# Antibody Fv design against an Oribacterium creatinase N-terminal domain-containing protein

The binder covered a largely acidic surface made of a helix, neighbouring loops and a strand bearing hydrophobic side chains. The target was the creatinase N-terminal domain-containing protein from Oribacterium sp. oral taxon 078, possibly a single domain of it. All structures were computed models, and the binding outcomes were predictions drawn from them, not measurements.

Target sequence: MERKRESRLSELSQIVSLLLEKKPETEFLLLSPLRSSYLSGDYGLLVTACDRELYLDLSEEEAFLPVPELREQIEEDLSAFPSGEEREKRRLLGAELYEAELERFFSELCSELGERLLAEGRRVFFGFGIYMERVDPLFSSGELSLS

Starting Fv: VH: DVQLQESGPSLVKPSQTLSLTCSVTGDSITKFRLSWIRKFPGNRLEYMGYVRGKDITYYNPSLKSRISITRDTSKNQYYLDLNSVTTEDTATYYCANLTRDYWGQGTLVTVSA VL: DIVLTQSPATLSVTPGNSVSLSCRASQSVINQLHWYQQKSHESPRLLIKYASILQSGIPSRFSGSGSGTDFTLSINSVETEDFGMYFCQQSYSLNYTFGGGTKLEIK

Predicted structure:
């Protein structure tokens, strides 16, 4: 994933700009794994633009950020198992094992992008977690407390 | 479980206002983004606009002078008003939340003299 | 407005065969392109979000591909319940637009 850092940062920046244009009142940008995409092999993150009510803000704007290098890593790890039902079960569980790696990787990208936005006068909070359930902070441009 | 249902007249005369109601059950609408979409004869779909939290609206520019989308949070209802209709406004009208793929069943409105 | 052009307008197919439906956007929508199915007397039903993400409850014979301006919906081994209208829709702008549709019908 490190070799693709600048590509993911560029794509994340493009998506964030799109969401902020469509929803100017956005205070929070929440990143979450899109687990339904694992069955199609399209590993990535759903990016949701919310106000302070987070997932209770049902007027959210969304976009999808593909992470194709995650697919490559998961398929390589799965090659150690026999094909069939066991491999497919591990495919679903294996993607969940990489979520912490995704959080660490995107924490660095969100910090960089958050600082750029703050320098432009745009204050946002970045969070990571399970869609509609949990939010872990990735970047805060102030004392924003949620929970 | 969220359900949407359109209601209103099936026949409207030209130059009148077309008024429809979307009733929502199974959730509160205080933050719910509700869109109106219509399907013309010939299967062409047109996005009409939305209302969302804090009564923020967006209207299709082609309809902006004639359309109003409002809500009543105490009744869990959303409203579409389309002024000065012509026969070209004959369509099936849907209310929907596109993010969650919630759709009403649709209601056919015919504009005829 | 962002114009979505779908082709073909009508596609006649024998059940069991595979088909591809095209959607072309007048400008890049990146991956903000979605596919709906609408059967007679039913509301639209979301099949694919973000060009390629299969929605829960949609058969795996459906798949989507593309980015930017050119998008494809594929149905592997068409079944009789698949006949109906298919629409692409973009959410890149606030003024969402739909394609003109492709009618999938039995040959």
């Amino acid at each position: 994933m490190e070799r693709k850092r600048e590509s993911r940062l560029s794509e994340l920046s493009q998506i964030v700009s799109l969401l902020l244009e469509k929803k100017p009142e956005t205070e929070f940008l929440l990143l979450s794994p899109l687990r339904s995409s694992y069955l199609s092999g399209d590993y990535g993150l759903l990016v949701t633009a919310c106000d302070r009510e987070l997932y209770l803000d049902l007027s959210e704007e969304e976009a999808f950020l593909p992470v194709p290098e995650l697919r490559e890593q998961i398929e390589e790890d799965l090659s150690a198992f026999p094909s069939g039902e066991e491999r497919e079960k591990r495919r679903l569980l294996g993607a969940e094992l990489y979520e912490a790696e995704l959080e660490r990787f995107f924490s660095e990208l969100c910090s960089e992008l958050g600082e750029r936005l703050l320098a432009e006068g745009r204050r946002v909070f970045f969070g990571f977690g399970i869609y509609m359930e949990r939010v872990d902070p990735l970047f805060s441009s102030g004392e924003l407390s949620l929970s | 479980d969220v359900q949407l249902q359109e209601s209103g007249p099936s026949l409207v005369k030209p130059s009148q206002t077309l008024s429809l109601t979307c009733s929502v059950t199974g959730d509160s609408i205080t933050k719910f983004r509700l869109s109106w979409i219509r399907k013309f004869p010939g299967n062409r779909l047109e996005y009409m606009g939305y209302v969302r939290g804090k009564d923020i609206t967006y209207y299709n520019p082609s309809l902006k002078s004639r359309i109003s989308i409002t809500r009543d949070t105490s009744k869990n209802q959303y409203y579409l008003d389309l002024n000065s209709v012509t026969t070209e406004d004959t369509a099936t009208y849907y209310c929907a939340n596109l993010t969650r793929d919630y759709w009403g069943q649709g209601t056919l409105v015919t504009v005829s003299a | 407005d962002i114009v979505l052009t779908q082709s073909p307008a009508t596609l006649s197919v024998t059940p069991g065969n595979s088909v591809s439906l095209s959607c072309r956007a007048s400008q890049s929508v990146i991956n903000q392109l979605h596919w709906y199915q609408q059967k007679s007397h039913e509301s639209p039903r979301l099949l694919i979000k973000y060009a390629s993400i299969l929605q829960s409850g949609i058969p795996s014979r459906f798949s989507g591909s593309g980015s930017g301006t050119d998008f494809t919906l594929s149905i592997n081994s068409v079944e009789t319940e698949d006949f109906g209208m298919y629409f692409c829709q973009q959410s890149y702008s606030l003024n969402y637009t739909f394609g003109g549709g492709t009618k999938l019908e039995i040959k």

Binder residues carry H: (heavy chain) or L: (light chain), and target residues have no prefix. Numbering runs sequentially along each chain.

## Trial 1

L:Y50→G/L:Y92→D was predicted to be strongly deleterious relative to the starting design. In CDR-L2, L:Y50 had packed against L46, A63 and F64 and hydrogen-bonded to E62, while L:Y92 in CDR-L3 had rested on L18. The variant could not be docked reliably. Stripping away one ring and putting a charge beside a leucine probably both cost hydrophobic contact.

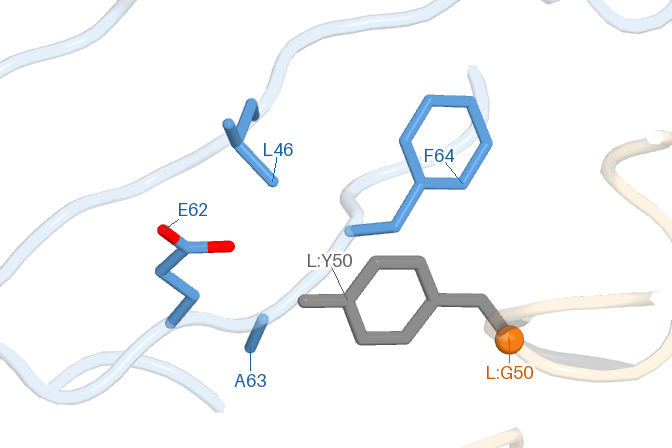
L:Y50→G laid onto the earlier pose near L46, E62, A63 and F64, with the old side chain gray, the new one orange and target residues blue. Only one of the repeated predictions is pictured each time, with dashes for its possible hydrogen bonds; only those that persist from model to model count as bonds in the text.

## Trial 2

With L:L54→S/L:Y92→W, a much weaker binder was expected. L:L54 in CDR-L2 had made no lasting contact, and the model gave no dependable placement for the variant. Tryptophan may have been too bulky beside L18, or the leucine may have supported its own loop.

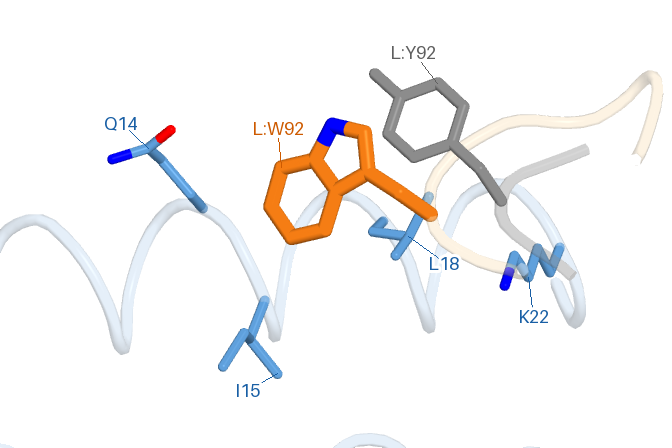
L:Y92→W beside Q14, I15, L18 and K22.

## Trial 3

H:F32→H/L:N31→H/L:L94→R was predicted to be beneficial and became the best design so far. In CDR-H1, H:H32 packed on L58, which the phenylalanine had only grazed. In CDR-L1, L:H31 traded a hydrogen bond to the F64 backbone for one to E11 and packed on P66. L:Q32 left L18 and took over that backbone bond, while L:R94 in CDR-L3 lay against K22 as the leucine had.

Histidine can both pack and hydrogen-bond, which may suit this mixed surface, but no edit could be credited alone.

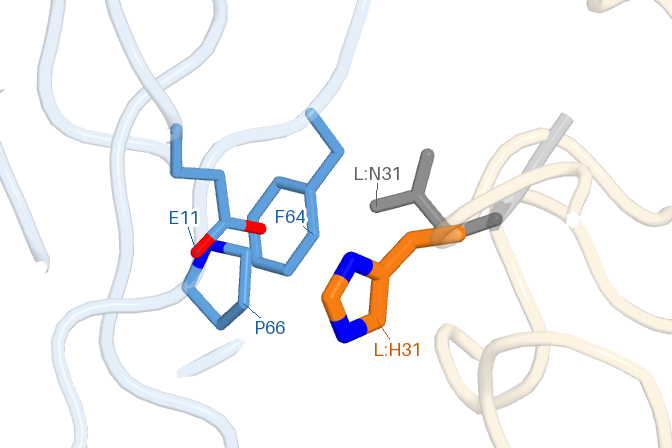
L:N31→H with E11, F64 and P66.

## Trial 4

The CDR-H2 pair H:R52→L/H:D55→G was expected to give a stronger binder and was carried forward. H:R52 had formed a salt bridge with E25 and packed on S59, but sat close to the like-charged K23. Leucine packed on K23 instead, and position 55 had no regular contact before or after. Nearby, H:Y50 gained a hydrogen bond to the K22 backbone, the H:G53 backbone bonded to S59, and H:I56 met P24.

Relief of repulsion plausibly outweighed the lost salt bridge, though glycine may also have let the loop settle.

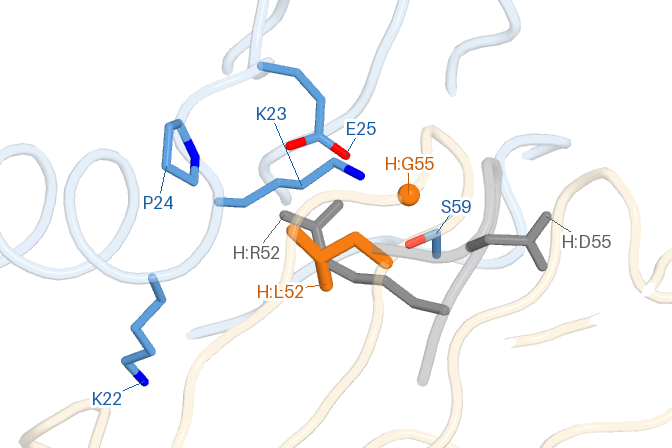
H:R52→L/H:D55→G with K22, K23, P24, E25 and S59.

## Trial 5

Predicted binding fell sharply with H:T99→S/L:Y92→R. In CDR-H3, H:T99 had packed on E60 and E62, contacts that serine, a methyl group smaller, did not keep. L:R92 stayed on L18 and formed a salt bridge with E21, but lost the tyrosine's packing and hydrogen bond at Q14. The salt bridge from H:K31 to E53 also disappeared. The new charge pair apparently could not offset these losses.

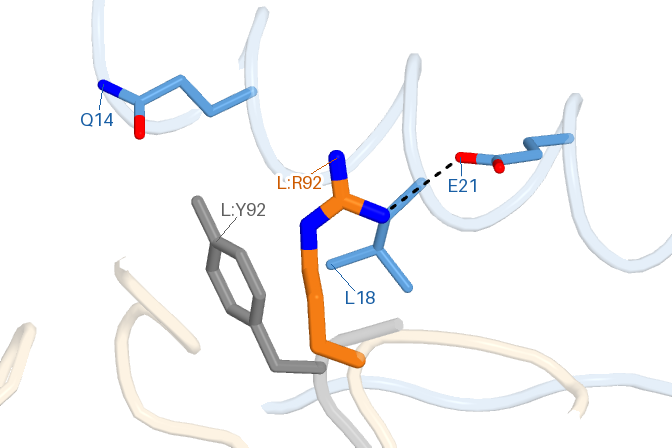
L:Y92→R with Q14, L18 and E21.

## Trial 6

L:Y50→N/L:S91→N was expected to bind far more weakly than the best design so far. L:N50 touched only F64, giving up L46, E62 and A63. Position 91 in CDR-L3 kept its hydrogen bond to K22, which used the binder's backbone. Hydrogen bonds appeared elsewhere, but the smaller side chain at L:50 probably left too much of the hydrophobic patch uncovered.

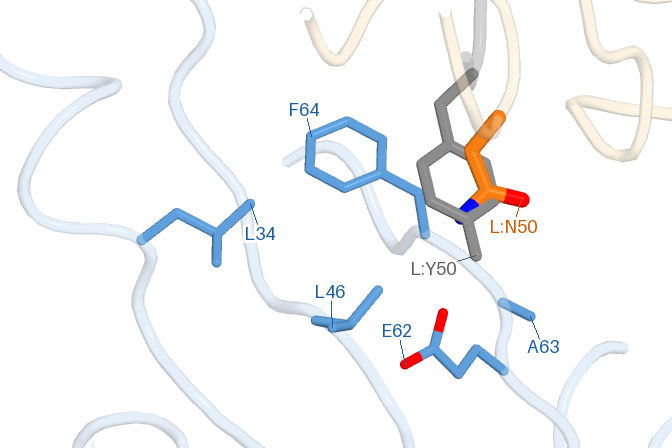
L:Y50→N with L34, L46, E62, A63 and F64.

## Trial 7

The prediction for H:L52→S/L:S91→H/L:R94→S was strongly deleterious. H:S52 lost the packing on K23 and only brushed E25. L:S94 scarcely reached K22, whereas arginine had packed on E21 and K22 and formed a salt bridge with E21. L:H91 retained the backbone bond to K22. Both serines seemed too short to do the work of the residues they replaced.

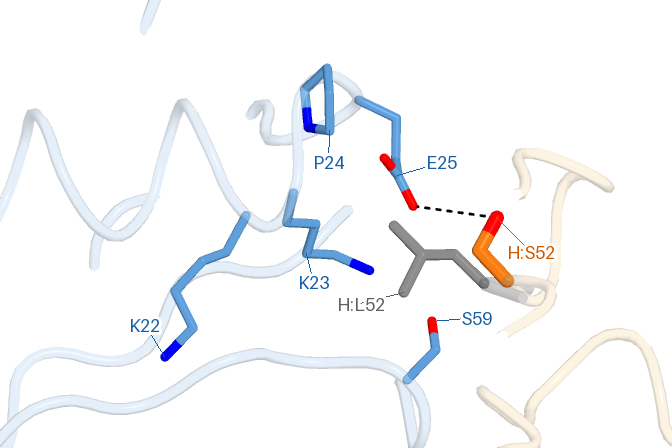
H:L52→S with K22, K23, P24, E25 and S59.

## Trial 8

H:R33→G/L:Y92→P was also expected to be a much weaker binder. H:R33 in CDR-H1 had packed on S59 and E61, bonded to the E60 backbone and formed a salt bridge with E61. No trustworthy complex emerged. Glycine removed a charge well matched to this acidic stretch, and proline could have distorted CDR-L3 besides giving up the tyrosine's hold on Q14 and L18.

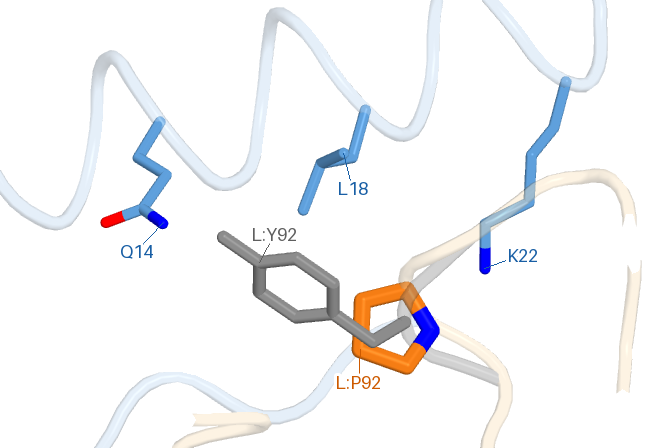
L:Y92→P laid onto the earlier pose near Q14, L18 and K22.

## Trial 9

H:I56→T/L:Y92→H was predicted to be beneficial, and both edits entered the best design so far. In CDR-H2, isoleucine had packed on P24 and E25; threonine kept the P24 contact and hydrogen-bonded to E25. L:H92 preserved the tyrosine's interactions with Q14 and L18 and added a hydrogen bond from its backbone to K22. Each edit gained a polar contact while retaining a similar shape, so either could have explained the improvement.

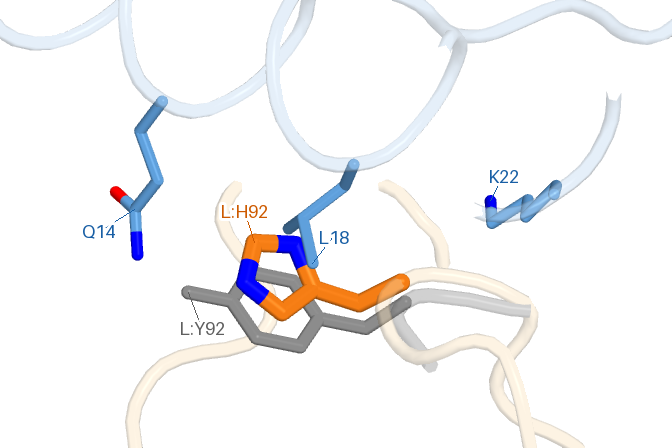
L:Y92→H with Q14, L18 and K22.

## Trial 10

A far weaker binder was expected from H:L52→A/H:T56→N. Alanine no longer packed on K23, and asparagine only skimmed P24 and E25, without threonine's hydrogen bond. The bond from H:G53 to S59 was lost too. This target loop appeared to need nonpolar bulk that the new pair lacked.

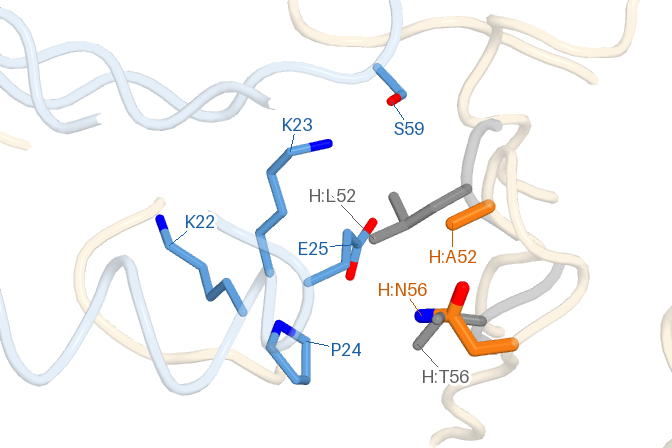
H:L52→A/H:T56→N with K22, K23, P24, E25 and S59.

## Trial 11

H:Y50→F/L:Y96→F was predicted to be highly deleterious. H:Y50 in CDR-H2 had hydrogen-bonded to the K22 backbone, and L:Y96 in CDR-L3 had packed on K22 and bonded to E61. Neither phenylalanine held a stable contact, and H:K31 and H:H32 lost interactions as well. Since only hydroxyl groups were removed, at least one of them probably anchored the interface.

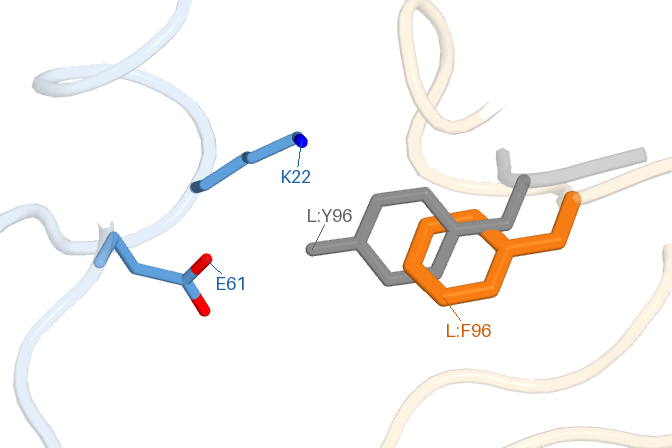
L:Y96→F with K22 and E61.

## Trial 12

For H:T56→N/L:I30→L, expected binding was much weaker. H:N56 kept no hold on P24 or E25. In CDR-L1, L:I30 had nestled against E11, I15 and P66, but leucine merely brushed Q14, I15 and L18. Branching close to the backbone, shared by threonine and isoleucine, may have mattered at either site.

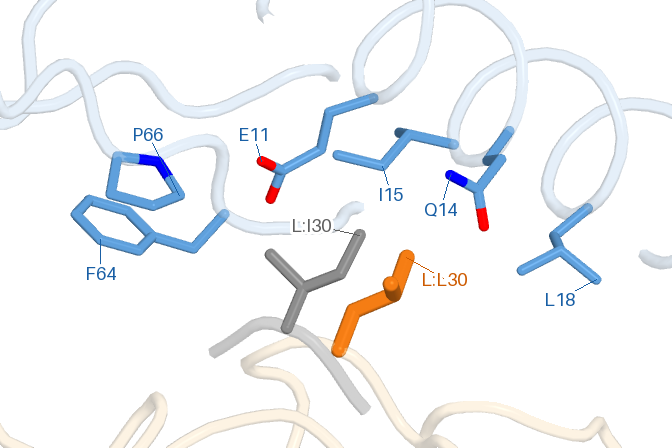
L:I30→L with E11, Q14, I15, L18, F64 and P66.

## Trial 13

H:T56→G/L:Q32→R was predicted to be severely deleterious. L:Q32 in CDR-L1 had packed on A63 and F64 and bonded to the F64 backbone. The variant's position on the target was uncertain. Arginine may have been too long for that site, and glycine had no side chain to offer P24 and E25.

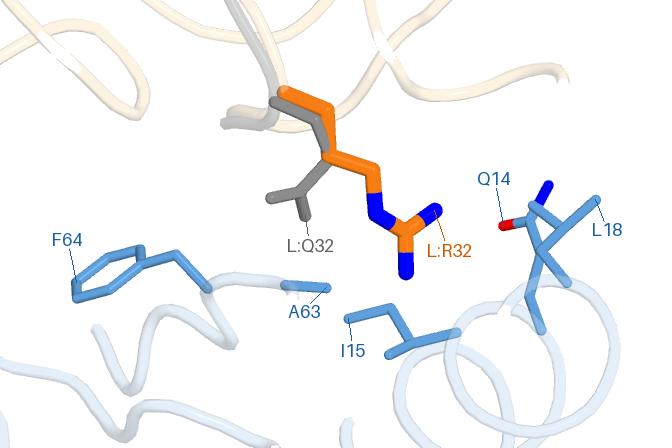
L:Q32→R laid onto the earlier pose near Q14, I15, L18, A63 and F64.

## Trial 14

L:Y50→R/L:H92→I/L:Y96→W was expected to be a far weaker binder. It yielded no reliable pose, so contacts could not identify the cause. Arginine brought charge to the L46 and F64 patch, isoleucine could not hydrogen-bond to Q14, and tryptophan lacked the hydroxyl suited to E61.

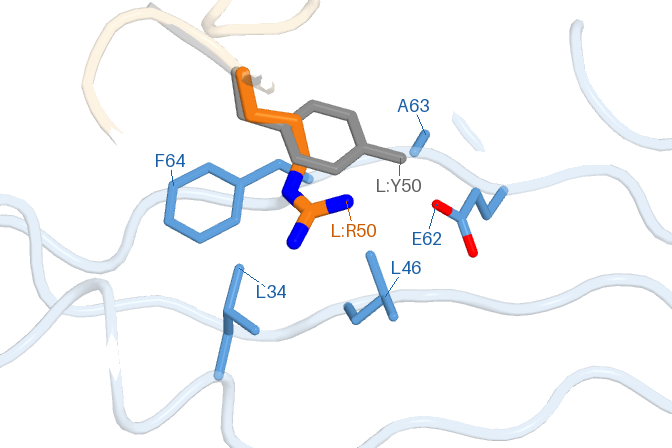
L:Y50→R laid onto the earlier pose near L34, L46, E62, A63 and F64.

## Final design

The design from trial 9 was the best overall, carrying H:F32→H/H:R52→L/H:D55→G/H:I56→T/L:N31→H/L:Y92→H/L:L94→R. It was predicted to bind far more strongly than the start, with a confidently modelled interface.

Final Fv: VH: DVQLQESGPSLVKPSQTLSLTCSVTGDSITKHRLSWIRKFPGNRLEYMGYVLGKGTTYYNPSLKSRISITRDTSKNQYYLDLNSVTTEDTATYYCANLTRDYWGQGTLVTVSA VL: DIVLTQSPATLSVTPGNSVSLSCRASQSVIHQLHWYQQKSHESPRLLIKYASILQSGIPSRFSGSGSGTDFTLSINSVETEDFGMYFCQQSHSRNYTFGGGTKLEIK

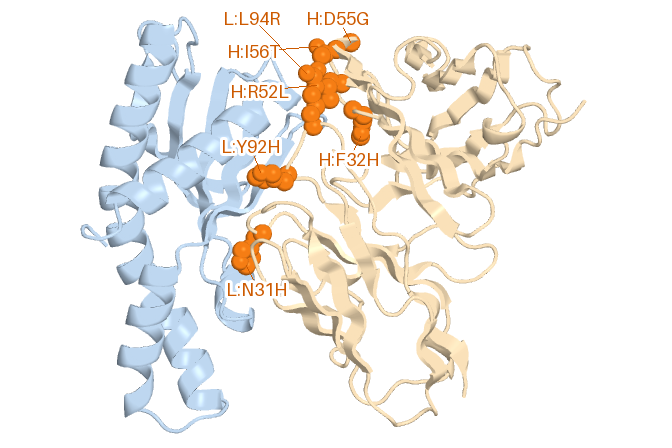
The final complex, with the target pale blue, the binder pale orange and side chains differing from the start as orange spheres.

## What the target wants

The predictions favored positive side chains facing acidic residues: H:K31 at E53, H:R33 at E61, H:R100 at E60 and L:K49 at E62. Along the K22 to E25 stretch, they favored leucine at H:52, threonine at H:56, tyrosine at H:50 and L:96, and a long side chain at L:94.

The hydrophobic patch around F64 suited tyrosine at L:50 with glutamine at L:32. Isoleucine at L:30 and histidine at L:92 fitted the helix, while histidines at L:31 and H:32 covered P66 and L58.

Because edits always came in groups, these preferences remain inferences. The predictions argued against shrinking packed side chains, removing tyrosine hydroxyls, placing positive charge beside K23, and introducing arginine at L:32, L:50 or L:92 merely because the target is acidic.